The target is a YjgF-like protein from Saccharomycetales.

Target sequence: MSNTIEKLSWGSIGKSEHPLLAPAYSFENLVYTSGSIGANEDGTFPPTAAAQAENAIKGLQKVLQAAGSDLDMVLKVLLFVNKSEDAAAVNAVYKKYFPSMPGRSCILVGFPNPEILVELECVAVKKSKAKL

Starting nanobody sequence: QVQLVESGGGLVQAGGSLRLSCVVSGSISSFSILGWYRQAPGKQRELVAAIIGETDTVYVDSVKGRFTISKDNAKKTVYLQMNSLKPEDTADYFCNLKYWSLGSPEVWGQGTQVTVSS

Backbone model:
């Protein structure tokens, strides 16, 4: 039984080292990600929660893939939405990427940057090399 | 849209000091992490120092006790005071902005060259 934890490097997703957090940690076959927000590559935020949700989920997928997982291996999602009126649009995007319907909490929150409308994080399982 | 402009690089003798400045234009928030990175020829860009939020600082071990990062919110300027400079500090120095989340943008300045002669 191993107690080894594994930090995913920022370099593995083509990013520079972050001084506060890692993209994800793994313990055994479990992957725990940081929260993902939906900024564009140029540093701007899309004006809609739906567009931000799409960007945030794609960023999360990149982290999961670098950790040996993917969106179809997610067990649990924490979804943070700023405005209740955005929830339906965010859920419409969410359904496209999470057809497996993992366990989920969806919470209304304030963000320190008012341009942020959505953030999510997840726990996932690494893909097995062994056949079942 | 955020832009970062570095200045203050140059040639300095070993043991000397230099102060780098990075002027931030555009909107920044308390959710920001402002930092200095450096890249020597043929090497990967590495973190040197960062300010997280208002006062929390991080330094790479090779510069602890010699470099000090600070900021002036009124001037929207981040500083790197570099003391006791060594030839191995020779690099291009880049100002950077990140947020506290995965998927945050990375905003870079154009860089400023520091050369430390022996």
């Amino acid at each position: 039984m191993s107690n080894t934890i594994e930090k995913l490097s920022w370099g593995s997703i083509g990013k520079s080292e972050h001084p506060l957090l890692a993209p994800a940690y793994s313990f055994e076959n479990l992957v725990y990600t940081s929260g993902s927000i939906g900024a564009n590559e140029d540093g701007t935020f899309p004006p809609t929660a739906a567009a931000q949700a799409e960007n945030a989920i794609k960023g999360l997928q990149k982290v999961l893939q670098a950790a040996g997982s993917d969106l179809d291996m997610v067990l649990k999602v924490l979804l943070f939405v700023n405005k209740s009126e955005d929830a339906a649009a965010v859920n419409a995007v969410y359904k496209k990427y999470f057809p497996s319907m993992p366990g989920r909490s969806c919470i209304l929150v304030g963000f320190p940057n008012p341009e942020i409308l959505v953030e999510l994080e997840c726990v996932a399982v690494k893909k097995s090399k062994a056949k079942l | 849209q955020v832009q970062l402009v570095e200045s203050g690089g140059g040639l300095v003798q070993a043991g000397g000091s230099l102060r780098l400045s990075c002027v931030v234009s555009g909107s920044i928030s308390s959710f920001s992490i402002l930092g200095w990175y450096r890249q020597a020829p043929g090497k990967q860009r590495e973190l040197v120092a960062a300010i997280i939020g208002e006062t929390d600082t991080v330094y790479v071990d090779s510069v602890k006790g010699r470099f000090t990062i600070s900021k002036d919110n009124a001037k929207k300027t981040v500083y790197l005071q570099m003391n006791s400079l060594k030839p191995e500090d020779t690099a291009d120095y880049f100002c950077n902005l990140k947020y506290w989340s995965l998927g945050s943008p990375e905003v870079w300045g154009q860089g400023t060259q520091v050369t430390v002669s022996s």

Nothing here is measured: every structure and every effect on binding is a prediction.

Is G103L favourable or unfavourable for binding? The binder's Gly103 (numbering is sequential along each chain) sits in CDR3 and grazes the target's Ser36, Ile37 and Ala39. Unfavourable, by prediction, so the starting design stays. Leucine reaches target Gly59 and Val63, but other contacts shift, and binder Tyr99 loses its backbone hydrogen bond to target His18. The added bulk may push the loop out of place.

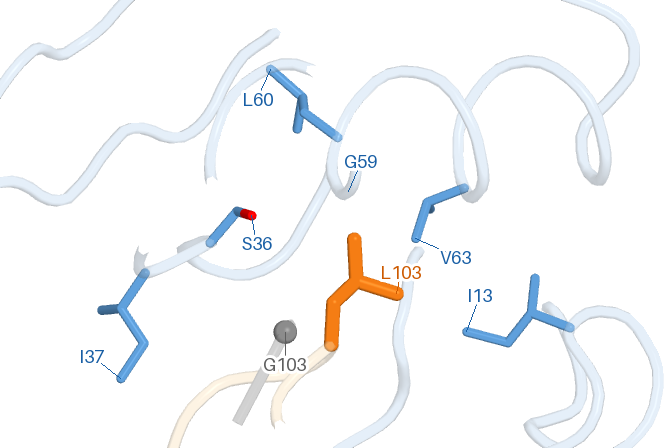
G103L near target Ile37, Gly59 and Val63, with the old side chain gray, the new one orange and target residues blue. In every panel, a dashed line is a polar contact in that particular model; some don't hold up in repeat predictions, and the text doesn't count them.

Is binding gained or reduced with L102F and E106F? In CDR3, Leu102 nestles among target Trp10, Pro23, Ser34, Ser36 and Val63, its backbone bonded to Gly35 and Ile37, while Glu106 touches target Lys15 and hydrogen-bonds to Ser16. Reduced, in the model, and both are dropped. Phe102 adds contacts with target Ile13, Gly35 and Gly59, but Phe106 loses the bonds to Ser16. Either crowding or that polar loss could be responsible.

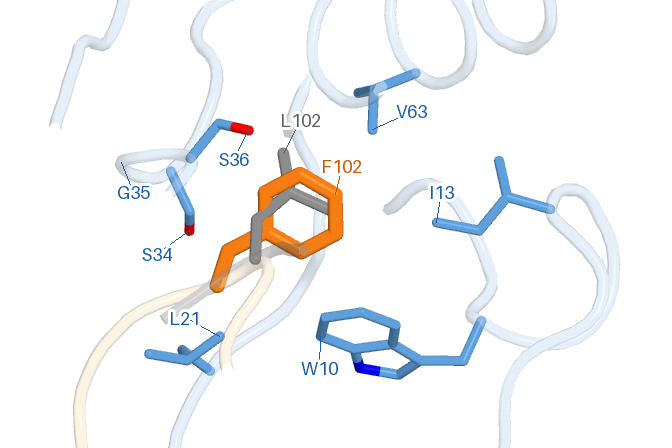
L102F among target Trp10, Ile13, Ser34 and Val63.

How would you describe the impact of G103N, at the glycine that skims target Ser36, Ile37 and Ala39? Negligible, the prediction says, so glycine stays. Asparagine hydrogen-bonds to the backbone of target Ile37 and Asn55 and touches Gly59. Those bonds may only repay the cost of stripping water from the amide.

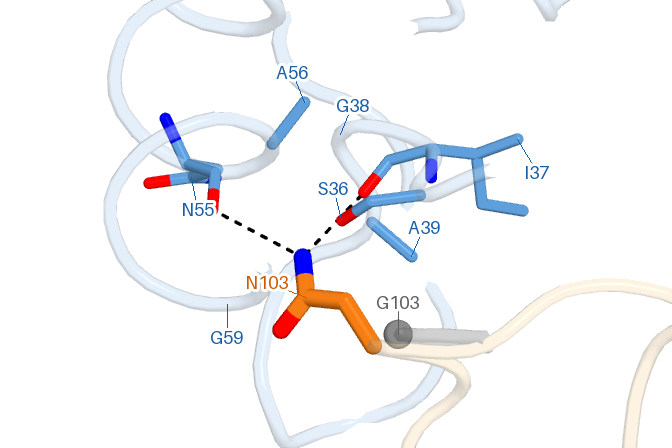
G103N beside target Ile37, Asn55 and Gly59.

Does S104A help or hurt, given that this CDR3 serine only brushes target Lys15 and Ile37? Neither; it looks neutral in the model and is not kept. Alanine rests against Ile37, and binder Leu102 gains contact with target Gly35. The hydroxyl apparently contributes little.

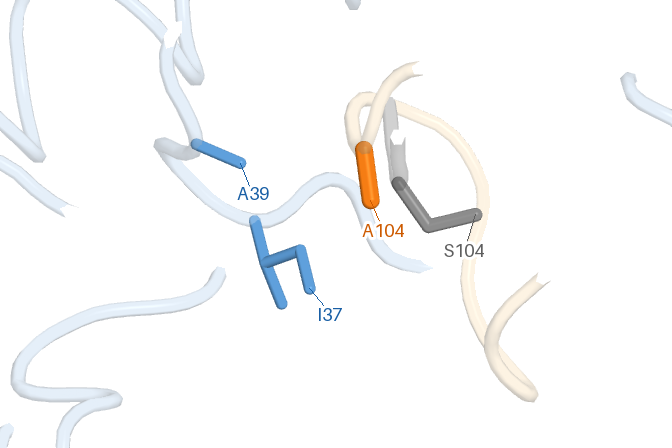
S104A beside target Ile37 and Ala39.

Do we gain or lose binding with F31V and S101G? Phe31 in CDR1 leans on target Pro112 and Ile116, and Ser101 in CDR3 touches target Ile37 and hydrogen-bonds to Glu119. Neither; predicted binding is about unchanged, and the pair is set aside. Val31 keeps only Pro112, and Gly101 gives up the Glu119 bond. The lost contacts may be worth little, or the mutations may offset each other.

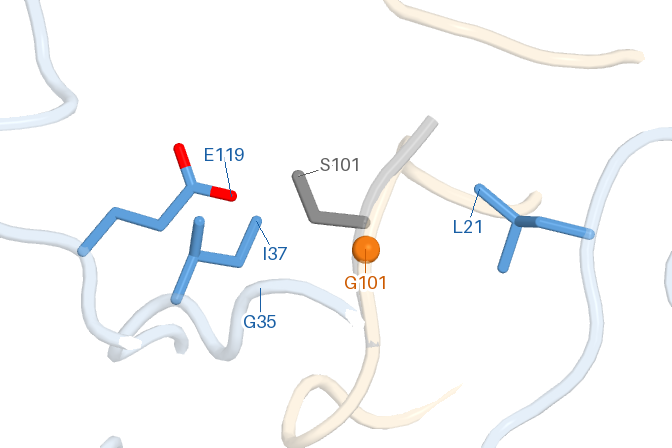
S101G near target Leu21, Gly35, Ile37 and Glu119.

What impact would you expect from I52L with Y99L? Ile52 in CDR2 lies against target Pro19 and Leu20, while Tyr99 in CDR3 meets target Phe45 and bonds through its backbone to His18. Negligible, as computed, so neither is kept. Leu52 lets go of Pro19, whereas Leu99 keeps the tyrosine's partners and adds target Ile37. An aromatic ring seems unnecessary at 99.

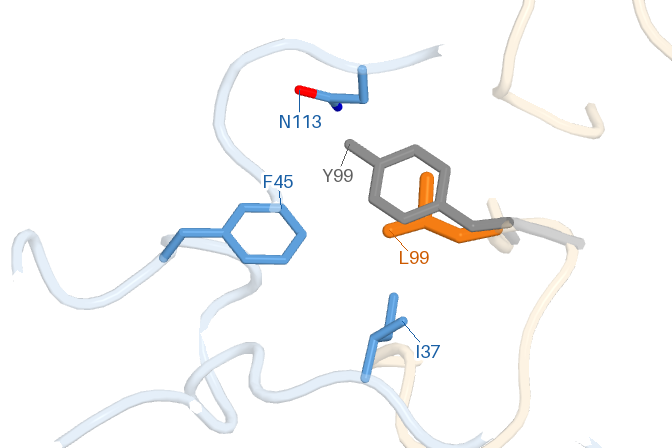
Y99L near target Ile37, Phe45 and Asn113.

Are L34I and K98Q together favourable or unfavourable? Leu34 in CDR1 has no lasting contact with the target, while Lys98 in CDR3 hydrogen-bonds to target Ser16 and lies along His18 and Pro19. Neither; the pair is predicted to be neutral, and we stay with the starting design. Ile34 also makes no steady contact, and Gln98 retains only His18, which suggests that the lysine's other interactions are dispensable.

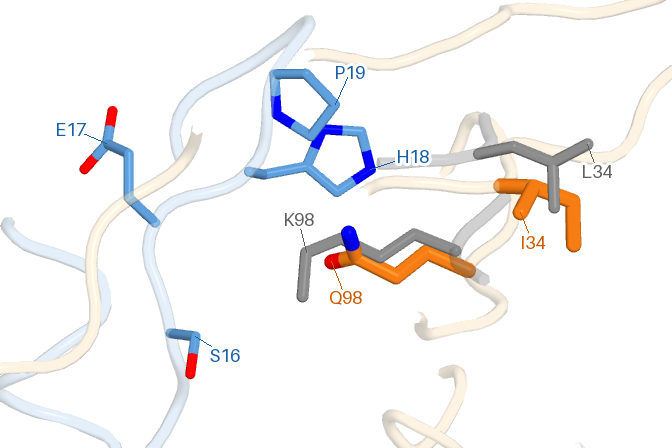
K98Q and L34I, with target Ser16, Glu17, His18 and Pro19.

Is binding gained or reduced with S104Y and E106Y? Binder Ser104 lightly touches target Lys15 and Ile37, and binder Glu106 engages Lys15 and Ser16. Reduced, by prediction, so both are discarded. Tyr104 finds target Ala39 and Tyr106 meets Trp10 and Lys15, but the hydrogen bonds to Ser16 vanish. An aromatic ring may again be a poor substitute for glutamate beside a serine and a lysine, although neither mutant changes 106 alone.

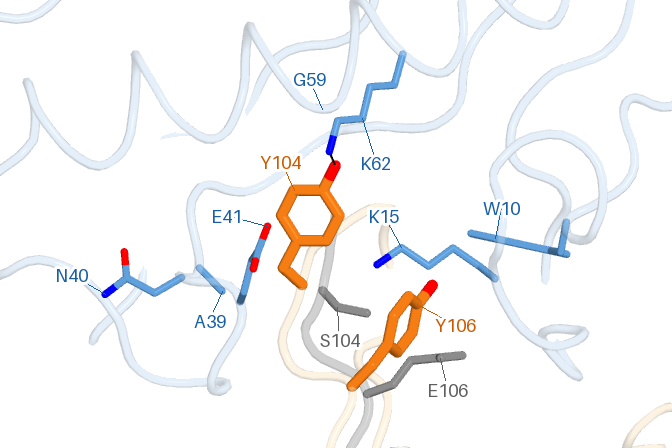
S104Y and E106Y near target Trp10, Lys15 and Ala39.

How would you describe the impact of K98Q with W100Y? Binder Lys98 contacts target Ser16, His18 and Pro19, and Trp100 in CDR3 rests on target Leu20. Positive, the model indicates, and this becomes the best design so far. Gln98 keeps only His18, while Tyr100 spans Leu20 and target Pro112. The smaller ring may fit better between these nonpolar residues. The earlier neutral mutant containing K98Q points toward W100Y, but neither mutation is tested alone.

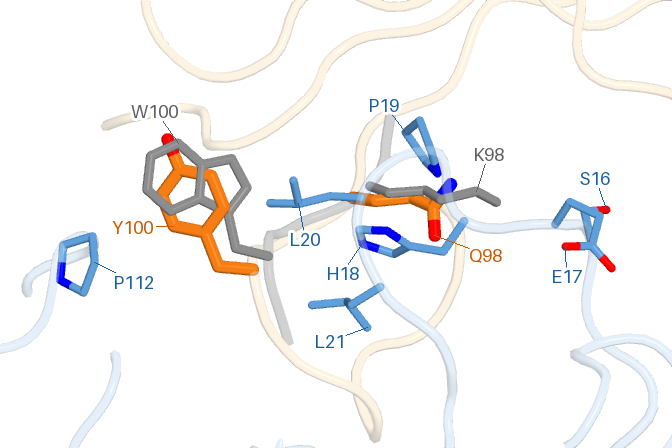
K98Q and W100Y near target Ser16, His18, Leu20 and Pro112.

With those mutations in place, is Y99G favourable or unfavourable? Binder Tyr99 now presses against target Ile37 and Phe45, its backbone still bonded to His18. Favourable, by prediction, and Y99G joins the best design so far. The backbone bond survives, binder Pro105 picks up Phe45, and binder Ser30 gains a hydrogen bond to target Glu115, though binder Gln98 and Leu102 lose some packing. Glycine may let the loop settle in a way that neither tyrosine nor leucine allows.

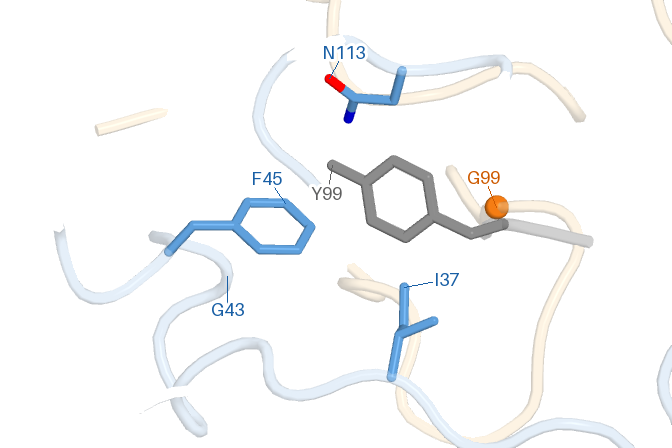
Y99G near target Ile37, Gly43, Phe45 and Asn113.

Does binding rise or fall with I52N and L102K? Binder Ile52 touches target Leu20, and binder Leu102 sits against target Trp10, Ser36 and Val63, with backbone bonds to Gly35 and Ile37. It falls sharply in the prediction, and the mutant is rejected. The model cannot place this binder reliably, so there are no new contacts to read. Burying a charge in a largely nonpolar pocket is a plausible cause, though a polar residue at 52 may contribute.

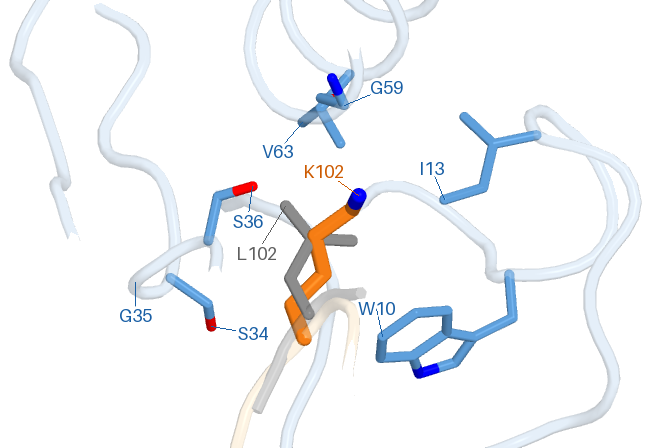
L102K with target Trp10, Ile13, Ser36 and Val63.

What impact does G103N have on the best design so far, where the binder's glycine just grazes target Ile37 and Ala39? Negligible again, as modelled, and it is left out. Asparagine bonds to the backbone of both residues, and binder Leu102 adds packing with target Pro23, Ser34 and Gly35. As before, the amide may simply trade bonds to water for bonds to protein.

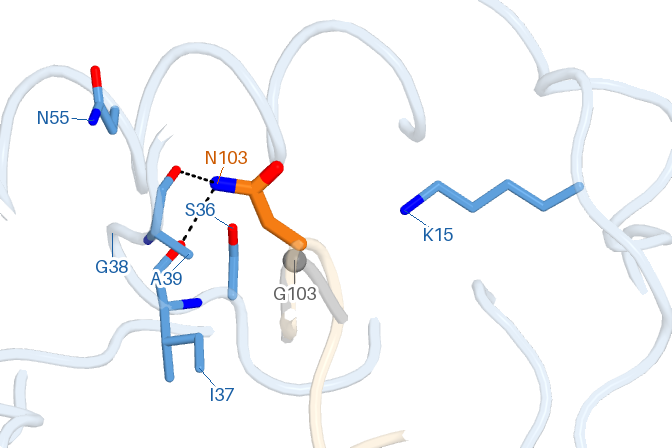
G103N beside target Ile37, Gly38 and Ala39.

Is it favourable or unfavourable to combine L102I with G103N? Binder Leu102 occupies the pocket at target Trp10, Ser36 and Val63, with Gly103 skimming Ile37 and Ala39. Neither; the computed effect is neutral, and nothing is carried forward. Ile102 loses Trp10 and the backbone bond to Ile37 but gains packing with target Pro23, Ser34 and Gly35, while Asn103 bonds to the Ile37 backbone. The pocket seems to accept another aliphatic residue of the same size, at least in this pairing.

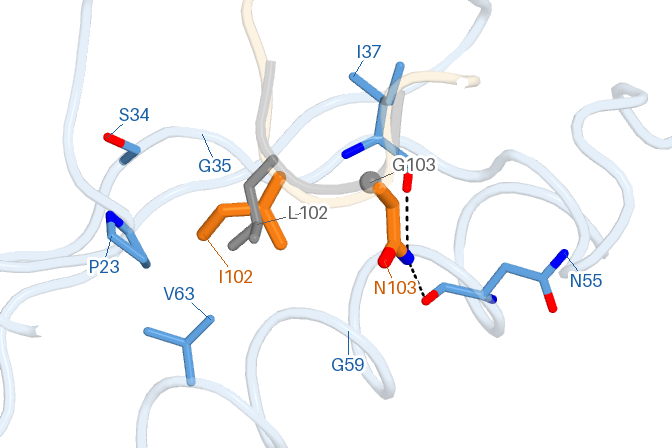
L102I and G103N near target Pro23, Gly35, Ile37 and Val63.

Is binding gained or reduced with S30N, at the CDR1 serine that hydrogen-bonds to target Glu115? Neither; it is predicted to be about unchanged, so serine stays. Asparagine bonds to target Asn113 instead, probably an even exchange of polar partners.

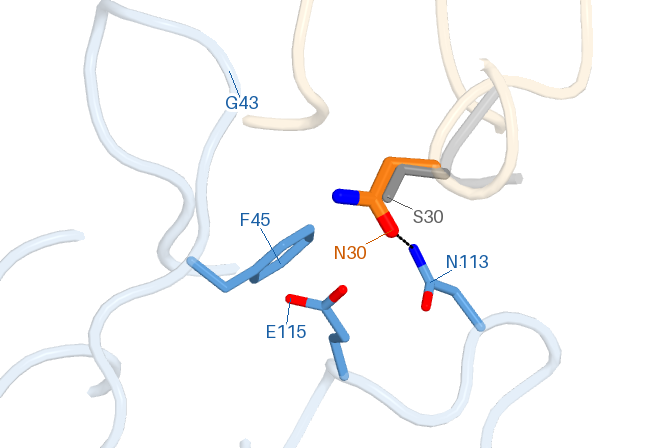
S30N near target Asn113 and Glu115.

How would you describe the impact of L102S with P105L? Binder Leu102 lies against target Trp10, Ser36 and Val63, and Pro105 in CDR3 covers target Ala39, Gly43 and Phe45. Strongly negative, by prediction, and both are dropped. No trustworthy arrangement of the complex emerges, so contacts cannot explain the result. Serine may leave the pocket underfilled, and losing proline may loosen the loop, but we cannot separate these effects.

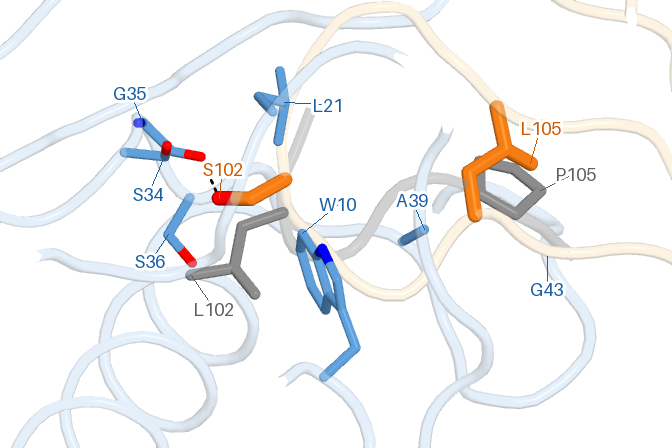
L102S and P105L with target Trp10, Ser36, Ala39 and Gly43.

The best design overall carries K98Q, Y99G and W100Y. It is predicted to bind far better than the starting nanobody, with moderate confidence in the modelled interface.

Final sequence: QVQLVESGGGLVQAGGSLRLSCVVSGSISSFSILGWYRQAPGKQRELVAAIIGETDTVYVDSVKGRFTISKDNAKKTVYLQMNSLKPEDTADYFCNLQGYSLGSPEVWGQGTQVTVSS

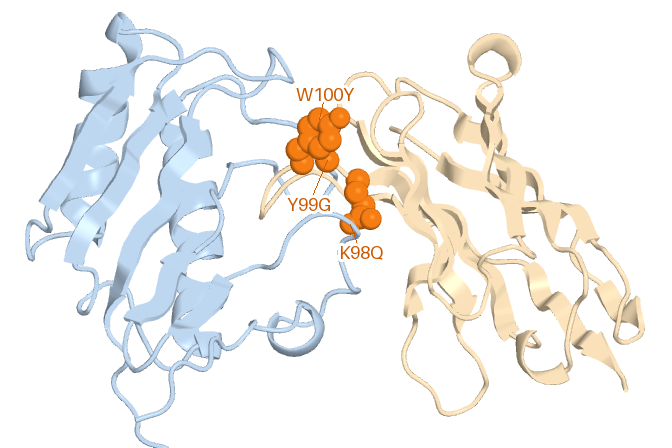
The final complex, with the target pale blue, the binder pale orange and the positions changed by K98Q, Y99G and W100Y as orange spheres.

So what does this target want from a binder? The predictions favour a CDR3 that places a medium-sized aliphatic side chain at 102 against target Trp10, Ser36 and Val63, with its backbone bonded to Gly35 and Ile37. They favour glycine at 99, where the bond to target His18 needs only backbone, and tyrosine at 100, on target Leu20, in combination with glutamine at 98. Binder Pro105 covers target Ala39, Gly43 and Phe45. Outside that loop, the binder's nonpolar Ile33, Leu47, Ala50 and Ile52 cradle target Pro19 and Leu20, while its framework Tyr37 and Trp108 meet target Ser16.

The predictions disfavour leucine at 103 and, on the evidence of paired mutations only, aromatic residues at 106 and charged, small polar or aromatic residues at 102. Extra hydrogen bonds from 103 bring no computed gain, so the modelled target seems to reward a well-seated loop more than added contacts.